# Fitting a minibinder to an acetolactate synthase small subunit

An exposed strand edge needs backbone hydrogen bonds, while the helix beside it offers nonpolar side chains, and charged groups border both. A binder has to reconcile these chemistries at this site on the acetolactate synthase small subunit from Candidatus Roizmanbacteria. All structures and binding effects described here are computed predictions, with none measured at the bench.

Target sequence, possibly one domain of the protein: MGVGTESVFKNKFMKKIHTITVISENKPGVLYRIADLFLRRKINVEELHVGKTKNPNISLFTIKIEDHEDVIGKVVKQINKIIEVYEVKYE

Starting minibinder, 63 residues: QPSEGITFNFSEKENFTEEAIQKKLDEAEKQLKEAGLDEDQVPAAKPALPVILQMKARKQEEQ

Modelled complex:
């Protein structure tokens, strides 16, 4: 009578708030390209912050997005393809 | 230290008439200049503002 194995993959079916961090050149159009990506993929963005680092030629984006983790992974890969982007990570 | 940069918050409820959108674009352009972006970068960042507002409008429709 052994029952009770529950295989619930809860993270696959729940939207969560993820924070994406982007380090890029401080160049015209980087904000536009990121925002356009979010619009085209219909990403639910909660907050987007962009600011300078200690190096004035480098921008730091901090983006909070509510979605499924697999969507976030795809978005991160697309942001990483932008030529001015040095690094993208999420948590 | 005080934050440097600009934050777009998409959780606010907003009116999305053409007039309200234009006013928001004007205010966002002012905020970019006050955030200390280079004068050359403000005009280049301006095309992102309509896209940011469209993202905000779509979020409102999903409520």
């Amino acid at each position: 009578m052994g029952v009770g194995t529950e295989s619930v993959f809860k993270n696959k079916f729940m939207k969560k708030i993820h924070t994406i961090t982007v380090i890029s050149e401080n160049k015209p159009g980087v904000l536009y390209r990121i925002a356009d990506l979010f619009l085209r993929r219909k990403i639910n963005v909660e907050e987007l912050h962009v600011g300078k680092t200690k190096n004035p030629n480098i921008s730091l984006f901090t983006i909070k997005i509510e979605d499924h983790e697999d969507v976030i992974g795809k978005v991160v890969k697309q942001i990483n393809k932008i030529i001015e982007v040095y690094e993208v990570k999420y948590e | 230290q005080p934050s440097e940069g600009i934050t777009f918050n998409f959780s606010e409820k907003e009116n999305f008439t053409e007039e309200a959108i234009q006013k928001k674009l004007d205010e966002a352009e002012k905020q970019l200049k006050e955030a200390g972006l280079d004068e050359d970068q403000v005009p280049a960042a301006k095309p992102a503002l309509p896209v940011i507002l469209q993202m905000k409008a779509r979020k409102q429709e999903e409520q």

At the outset, binder Ile6, Phe8 and Phe10 pair through their backbones with target Val50, Leu48 and Glu46. The binder's second helix lays Ala48, Val51, Ile52 and Met55 against the target helix that carries Leu31, Tyr32, Ala35 and Leu39.

## Trial 1: p.Phe8Ile/p.Ala44Trp

The pair p.Phe8Ile/p.Ala44Trp is predicted to weaken binding, so the starting design remains the current lead. Binder Phe8 rests on target Leu48, and binder Ala44, in the second helix, on target Pro28. Isoleucine may cover less, or tryptophan may crowd the loop, but the variant cannot be placed reliably enough to tell.

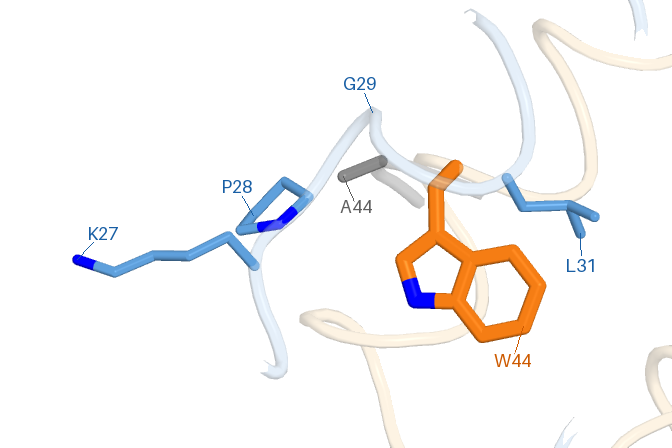
Binder p.Ala44Trp, overlaid on the earlier pose near target Pro28 and Leu31, with the old side chain gray, the new one orange and target residues blue. Each close-up shows one of several predicted models, with close polar atoms joined by dashes; the text follows the consensus of the predictions, so the two can differ.

## Trial 2: p.Ile52Phe/p.Leu53Ala

With p.Ile52Phe/p.Leu53Ala, the design underperforms in silico and is dropped. On the binder helix, Ile52 meets target Leu31, whereas Leu53 has no steady partner on the target. The variant's pose is uncertain; the ring may fit poorly, or losing leucine may loosen the binder's own fold.

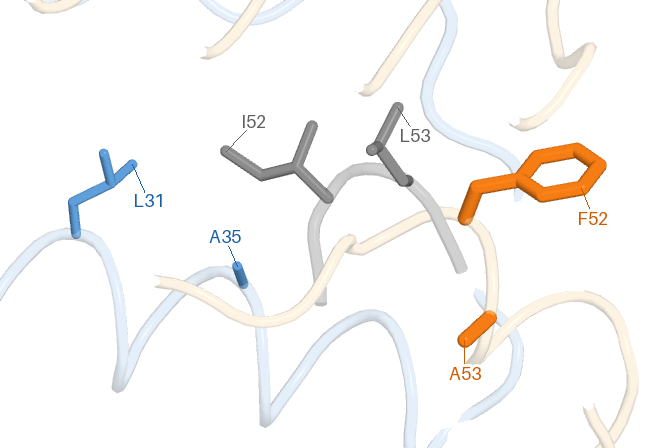
Binder p.Ile52Phe/p.Leu53Ala, overlaid on the earlier pose beside target Leu31 and Ala35.

## Trial 3: p.Glu4Asn/p.Arg58Val

The p.Glu4Asn/p.Arg58Val variant is less likely to bind, by the model, and is set aside with no dependable pose. Binder Glu4 bonds to target His49 through its backbone, which asparagine could also do. Binder Arg58 reaches target Lys42 and hydrogen-bonds to the Leu39 backbone. Valine's side chain cannot make that bond, so it is the likelier culprit.

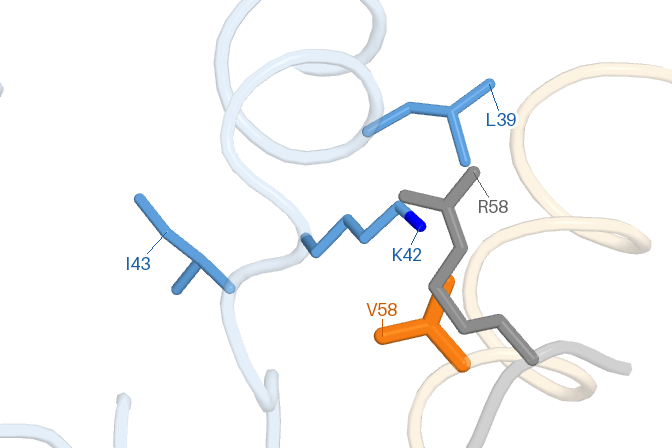
Binder p.Arg58Val with target Leu39, Lys42 and Ile43.

## Trial 4: p.Glu4Pro/p.Pro47Glu

Combining p.Glu4Pro/p.Pro47Glu is predicted to strengthen binding, and this becomes the current lead. In the binder's opening loop, Pro4 exchanges the bond to target His49 for backbone pairing with Lys52. Binder Glu47 settles against target Tyr32, which proline only grazed. Nearby, binder Gln41 gains a bond to the target Gly51 backbone and loses one to Asn26. Proline generally suits a loop better than a helix, but neither substitution is tested alone.

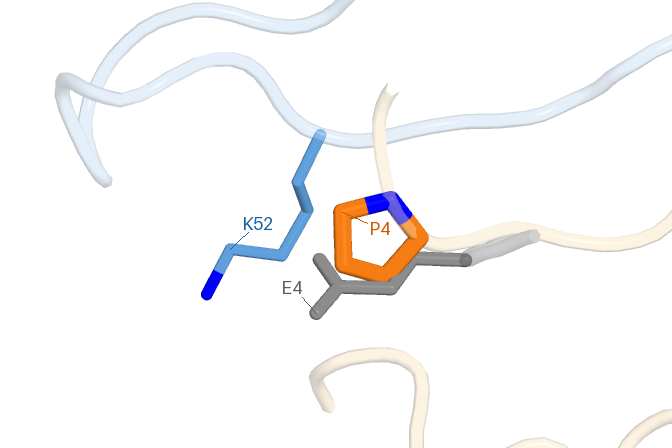
Binder p.Glu4Pro beside target Lys52.

## Trial 5: p.Phe10Arg/p.Ser11Lys/p.Glu12Leu

The loop variant p.Phe10Arg/p.Ser11Lys/p.Glu12Leu is expected to be a far weaker binder and is discarded. In the current lead, Phe10 lies across target Val45 through Leu48, Ser11 makes no lasting contact, and Glu12 hydrogen-bonds to target Asn44. No convincing pose emerges, though the added positive charge might seem suited to this acidic edge. Loss of the aromatic packing is a plausible cause.

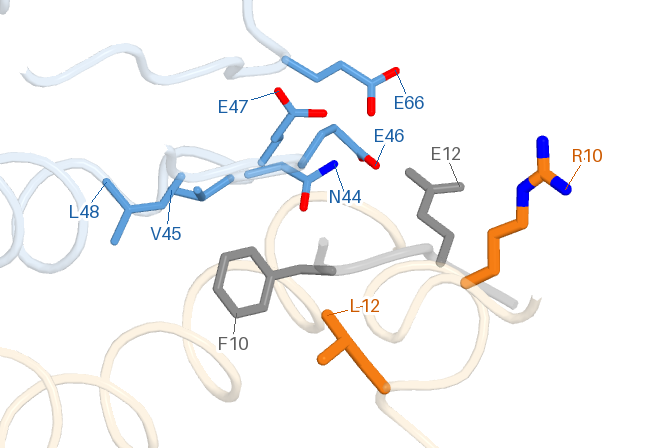
Binder p.Phe10Arg/p.Glu12Leu, overlaid on the earlier pose near target Asn44 through Leu48 and Glu66.

## Trial 6: p.Val51Gln/p.Met55Ala

Predicted binding weakens sharply with p.Val51Gln/p.Met55Ala, and the current lead stands. Binder Val51 covers target Tyr32, Ala35 and Leu39, while binder Met55 spans target Leu39 and Val45. Making one polar and shortening the other probably undermines this hydrophobic patch, although the new contacts cannot be assigned.

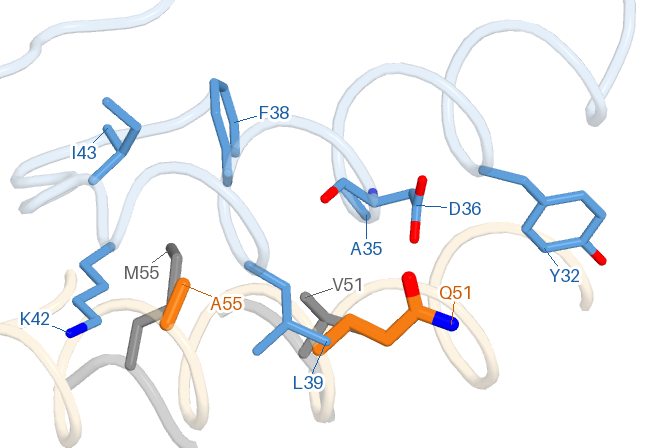
Binder p.Val51Gln/p.Met55Ala facing target Tyr32, Ala35, Phe38 and Leu39.

## Trial 7: p.Phe10Asp

On its own, p.Phe10Asp makes the design far less likely to bind, by the model, and is rejected. This isolates binder position 10. There is no trustworthy pose, but aspartate presumably both forfeits the ring's packing and brings negative charge toward target Glu46 and Glu47.

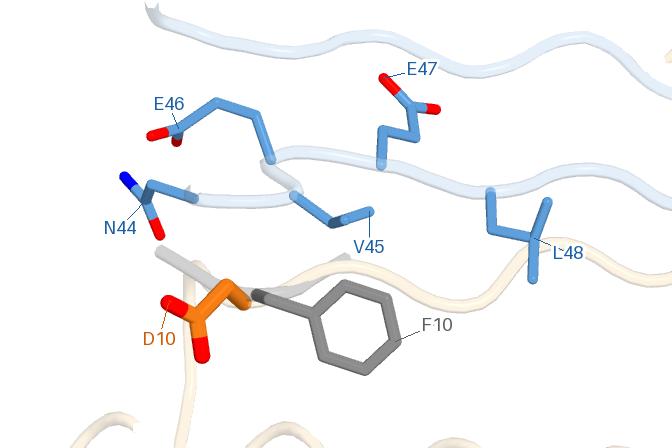
Binder p.Phe10Asp alongside target Asn44 through Leu48.

## Trial 8: p.Gly5Met

The p.Gly5Met variant underperforms badly in silico and is not kept. Binder Gly5, in the pairing strand, only brushes target His49, Val50 and Gly51, so lost contacts hardly explain the result. With the variant's placement unresolved, one can only infer that the position needs glycine's small size or backbone freedom.

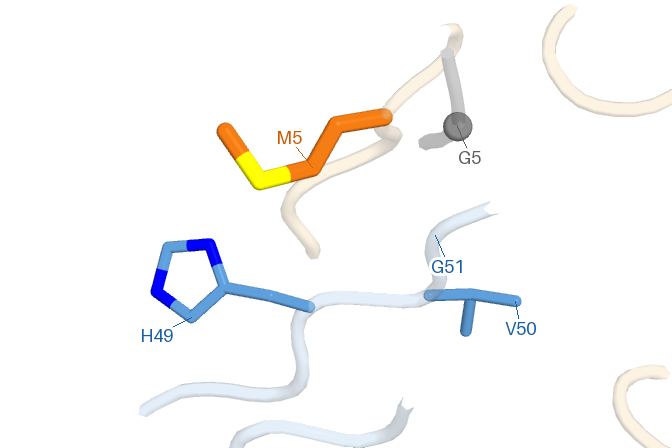
Binder p.Gly5Met next to target His49, Val50 and Gly51.

## Trial 9: p.Ile6Val/p.Asp40Asn

A stronger binder is expected from p.Ile6Val/p.Asp40Asn, and both substitutions are carried forward. Binder Val6 preserves the backbone pairing with target Val50. In the binder helix, Asn40 now rests against target Asn26, which aspartate scarcely reached. A neutral amide may be easier to bury there, though valine could also contribute.

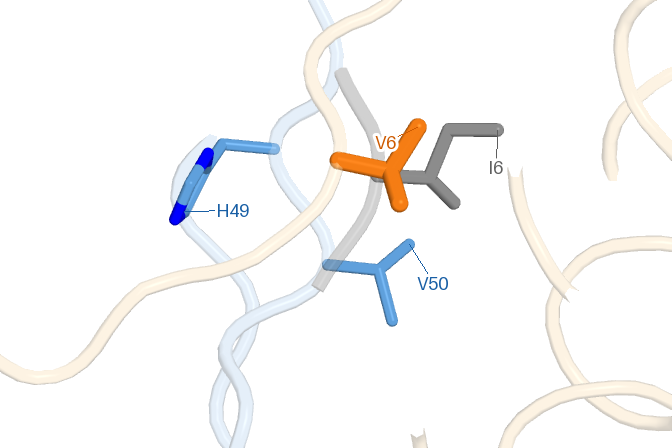
Binder p.Ile6Val with target His49 and Val50.

## Trial 10: p.Pro43Ile

The single substitution p.Pro43Ile outperforms the current lead in silico and is adopted. Binder Pro43 had no steady target contact, whereas isoleucine leans on target Pro28. Binder Asn40 also gains contact with that proline and a bond to the target Asn26 backbone. Better coverage of this loop, perhaps with a more regular helix, seems to outweigh contacts lost at target Gly51 and Val45.

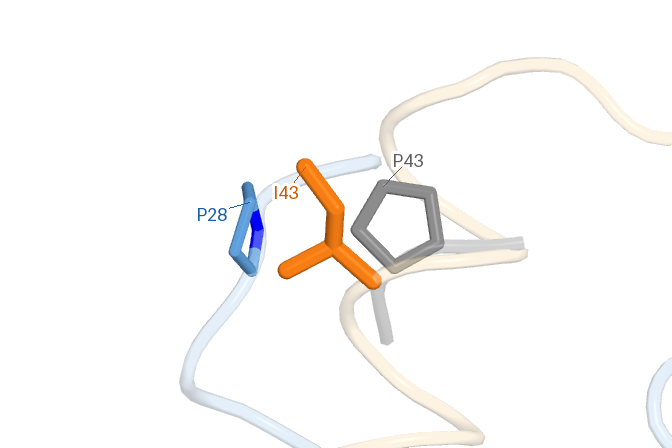
Binder p.Pro43Ile beside target Pro28.

## Trial 11: p.Asn9Arg/p.Ala48Gly

Predicted binding is about the same with p.Asn9Arg/p.Ala48Gly, so the current lead stays. On the binder strand, Arg9 turns a glancing contact with target Glu47 into a salt bridge. In the helix, Gly48 gives up alanine's packing against target Leu31, and binder Glu47 leaves target Tyr32. Gain and loss may cancel, or both may be small.

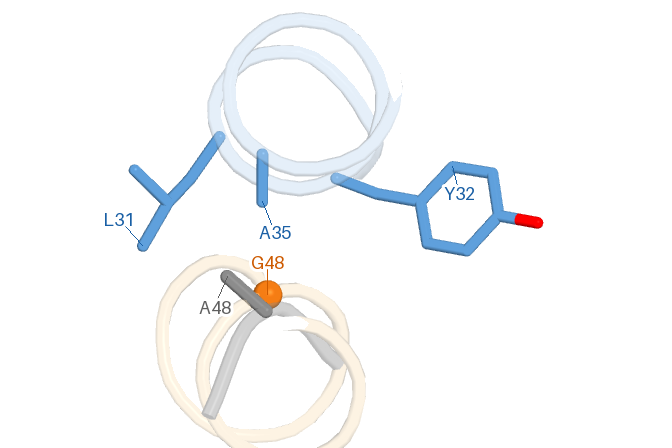
Binder p.Ala48Gly opposite target Leu31, Tyr32 and Ala35.

## Trial 12: p.Asn9Arg/p.Glu12Asp/p.Ala57Arg

By the model, p.Asn9Arg/p.Glu12Asp/p.Ala57Arg is more likely to bind, and it becomes the current lead. Binder Arg9 again bridges to target Glu47, this time with binder Ala48 intact. Binder Asp12 sits near the like charges of target Glu46 and Glu66, and binder position 57 still has no regular partner. The salt bridge is the most visible gain, but the credit cannot be divided.

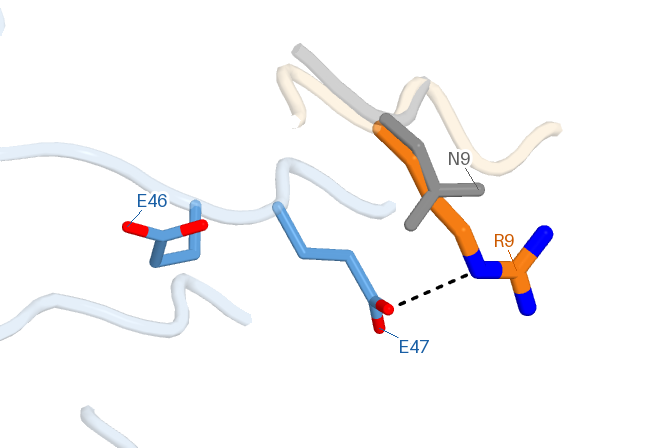
Binder p.Asn9Arg with target Glu46 and Glu47.

## Trial 13: p.Ala44Lys/p.Glu47Tyr/p.Met55Leu

The helix substitutions p.Ala44Lys/p.Glu47Tyr/p.Met55Leu are predicted to weaken binding greatly and are dropped. Binder Lys44 reaches target Pro28, Leu31 and Ser59, well beyond alanine's range, but binder Asn40 loses its packing on that loop. Binder Tyr47 only skims target Tyr32, and binder Leu55 trades target Val45 for Phe38 and Lys42. Burying lysine's charge may cost more than its contacts return, though any of these changes could be responsible.

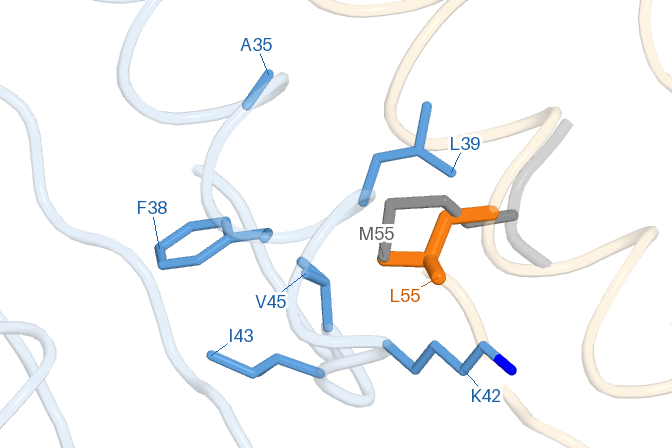
Binder p.Met55Leu among target Phe38, Leu39, Lys42 and Val45.

## Trial 14: p.Phe10Asn/p.Asp12Ser/p.Leu37Phe

A much weaker binder is expected from p.Phe10Asn/p.Asp12Ser/p.Leu37Phe, leaving the current lead in place. Binder Asn10 keeps the backbone bond to target Glu46 but loses packing on Val45, Glu47 and Leu48. Binder Ser12 removes a like-charge approach and Phe37 adds contact with target Gly51, while binder Asn40 releases target Asn26. The result fits the earlier evidence that the ring at position 10 matters, without isolating it.

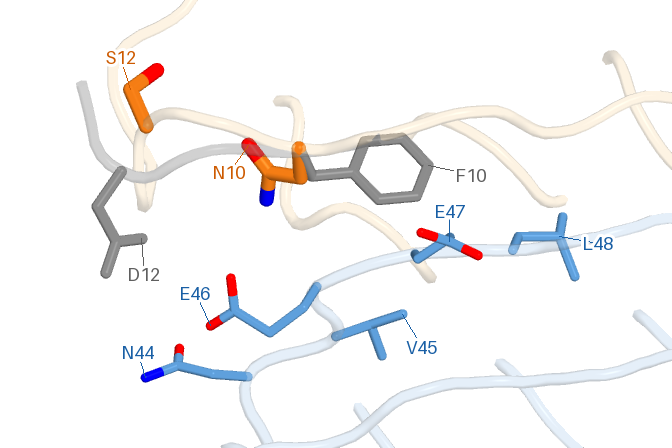
Binder p.Phe10Asn/p.Asp12Ser along target Asn44 through Leu48.

## Trial 15: p.Pro4Gln

In silico, p.Pro4Gln performs about as well as the current lead and is not adopted. Glutamine retains the backbone bond to target Lys52, which suggests that this contact does not depend on proline's ring.

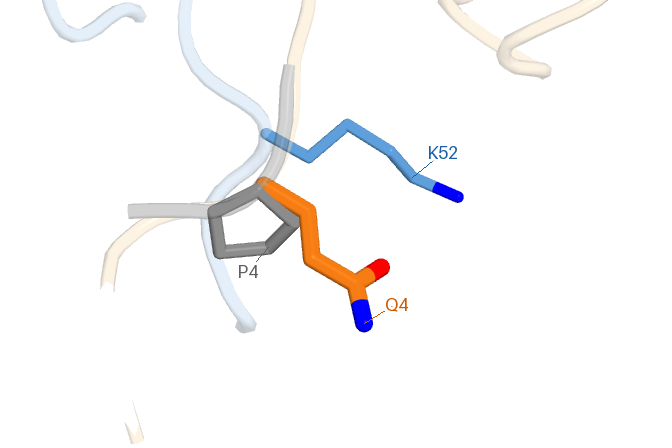
Binder p.Pro4Gln beside target Lys52.

## Trial 16: p.Val6Tyr/p.Asp12His/p.Lys56His

The p.Val6Tyr/p.Asp12His/p.Lys56His variant is about equally likely to bind, by the model, and the current lead is retained. Binder Tyr6 keeps valine's backbone bonds to target His49 and Val50, and binder His12 removes an acid from beside target Glu46 and Glu66. Binder His56 still bonds to the target Val45 backbone, but rests against Asn44 where lysine hydrogen-bonded to it. The preserved backbone interactions may explain the tolerance.

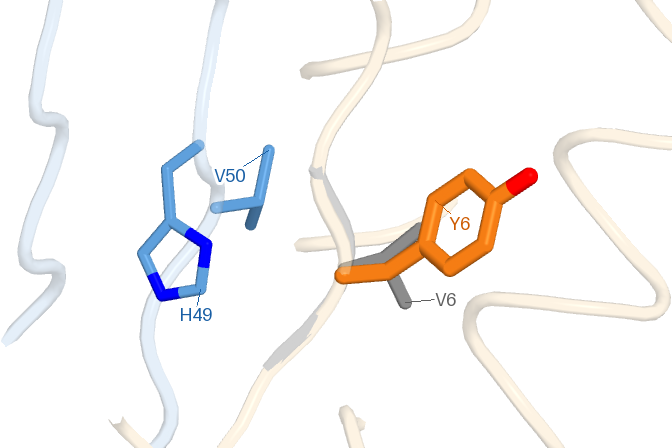
Binder p.Val6Tyr with target His49 and Val50.

## Trial 17: p.Ala48Gly/p.Gln54Glu

Little change in binding is predicted for p.Ala48Gly/p.Gln54Glu, and neither is kept. As in trial 11, binder Gly48 largely withdraws from target Leu31, and binder Glu47 from target Tyr32. Farther along the helix, binder Glu54 gains contact with target Leu39, and binder Met55 with target Lys42, which may compensate.

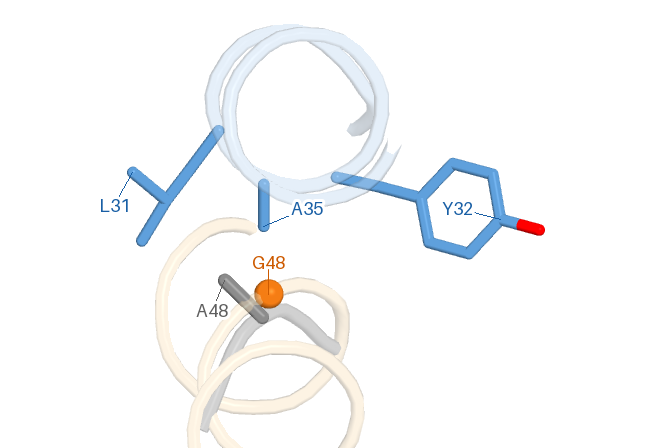
Binder p.Ala48Gly near target Leu31, Tyr32 and Ala35.

## Trial 18: p.Ser3Val/p.Arg9Met

With p.Ser3Val/p.Arg9Met, the design is expected to bind much as before, so the current lead holds. Binder Val3 loses serine's backbone bond to target His49. Binder Met9 lies against target Glu47 without a salt bridge, suggesting that a long side chain's packing may matter here as much as its charge.

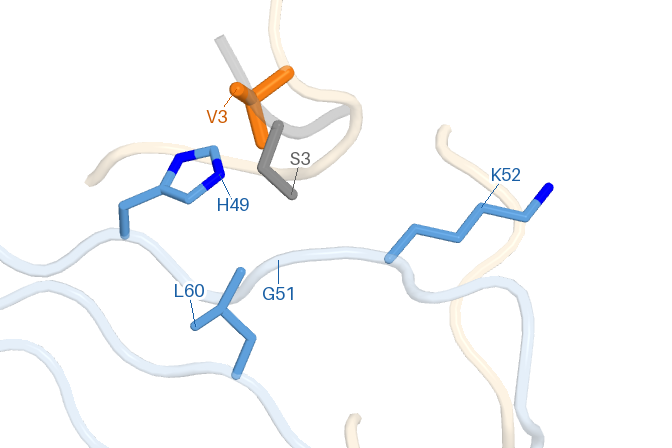
Binder p.Ser3Val with target His49, Gly51, Lys52 and Leu60.

## Trial 19: p.Asp38Ser/p.Gln41Asp/p.Lys46Leu

Together, p.Asp38Ser/p.Gln41Asp/p.Lys46Leu are predicted to strengthen binding and are carried forward. In the binder loop, Ser38 keeps aspartate's hydrogen bond to target Asn26. Binder Asp41 replaces glutamine's bond to the target Gly51 backbone with one to Ser59 and packing against Val50. Binder Leu46, like the lysine before it, has no steady target contact. A short carboxylate suits a serine hydroxyl, but its contribution is not separated from the others.

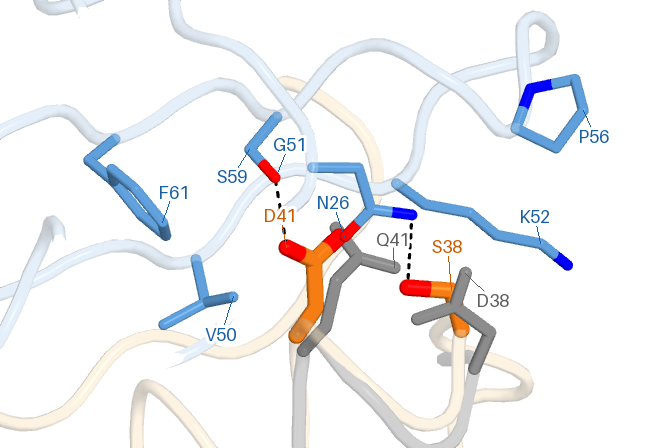
Binder p.Gln41Asp/p.Asp38Ser near target Asn26, Val50, Gly51 and Ser59.

## The resulting design

The design from trial 19 is the best overall. It is expected to be a far stronger binder than the start, and its interface is modelled with confidence. It carries p.Glu4Pro/p.Ile6Val/p.Asn9Arg/p.Glu12Asp/p.Asp38Ser/p.Asp40Asn/p.Gln41Asp/p.Pro43Ile/p.Lys46Leu/p.Pro47Glu/p.Ala57Arg.

Final sequence: QPSPGVTFRFSDKENFTEEAIQKKLDEAEKQLKEAGLSENDVIAALEALPVILQMKRRKQEEQ

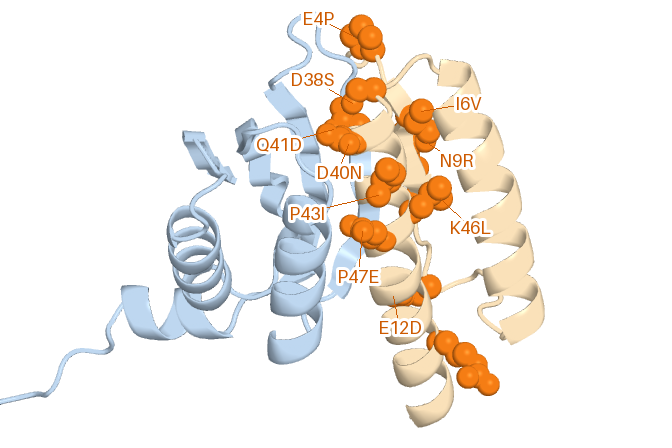
The whole final complex, with the target pale blue, the binder pale orange and side chains that differ from the start as orange spheres.

## What this target wants from a binder

The predictions favor backbone pairing from binder positions 4, 6, 8 and 10 to target Lys52, Val50, Leu48 and Glu46. Along this stretch the clearest preferences are glycine at 5 and phenylalanine at 10. Positions 4 and 6 tolerate quite different side chains, and position 9 accepts a long one, arginine or methionine, against target Glu47.

On the binder helix, they favor nonpolar Val51, Ile52 and Met55 over target Tyr32, Ala35, Leu39 and Val45, and a hydrophobic isoleucine at 43 against target Pro28. The best design also places short polar side chains at 38, 40 and 41 toward target Asn26 and Ser59, and glutamate at 47 against target Tyr32. Of these positions, only 43 is tested alone.

The predictions argue against charged or polar residues at binder position 10 and bulk at 5. Less directly, they disfavor large side chains at 44 and stripping hydrophobic surface from 51 and 55.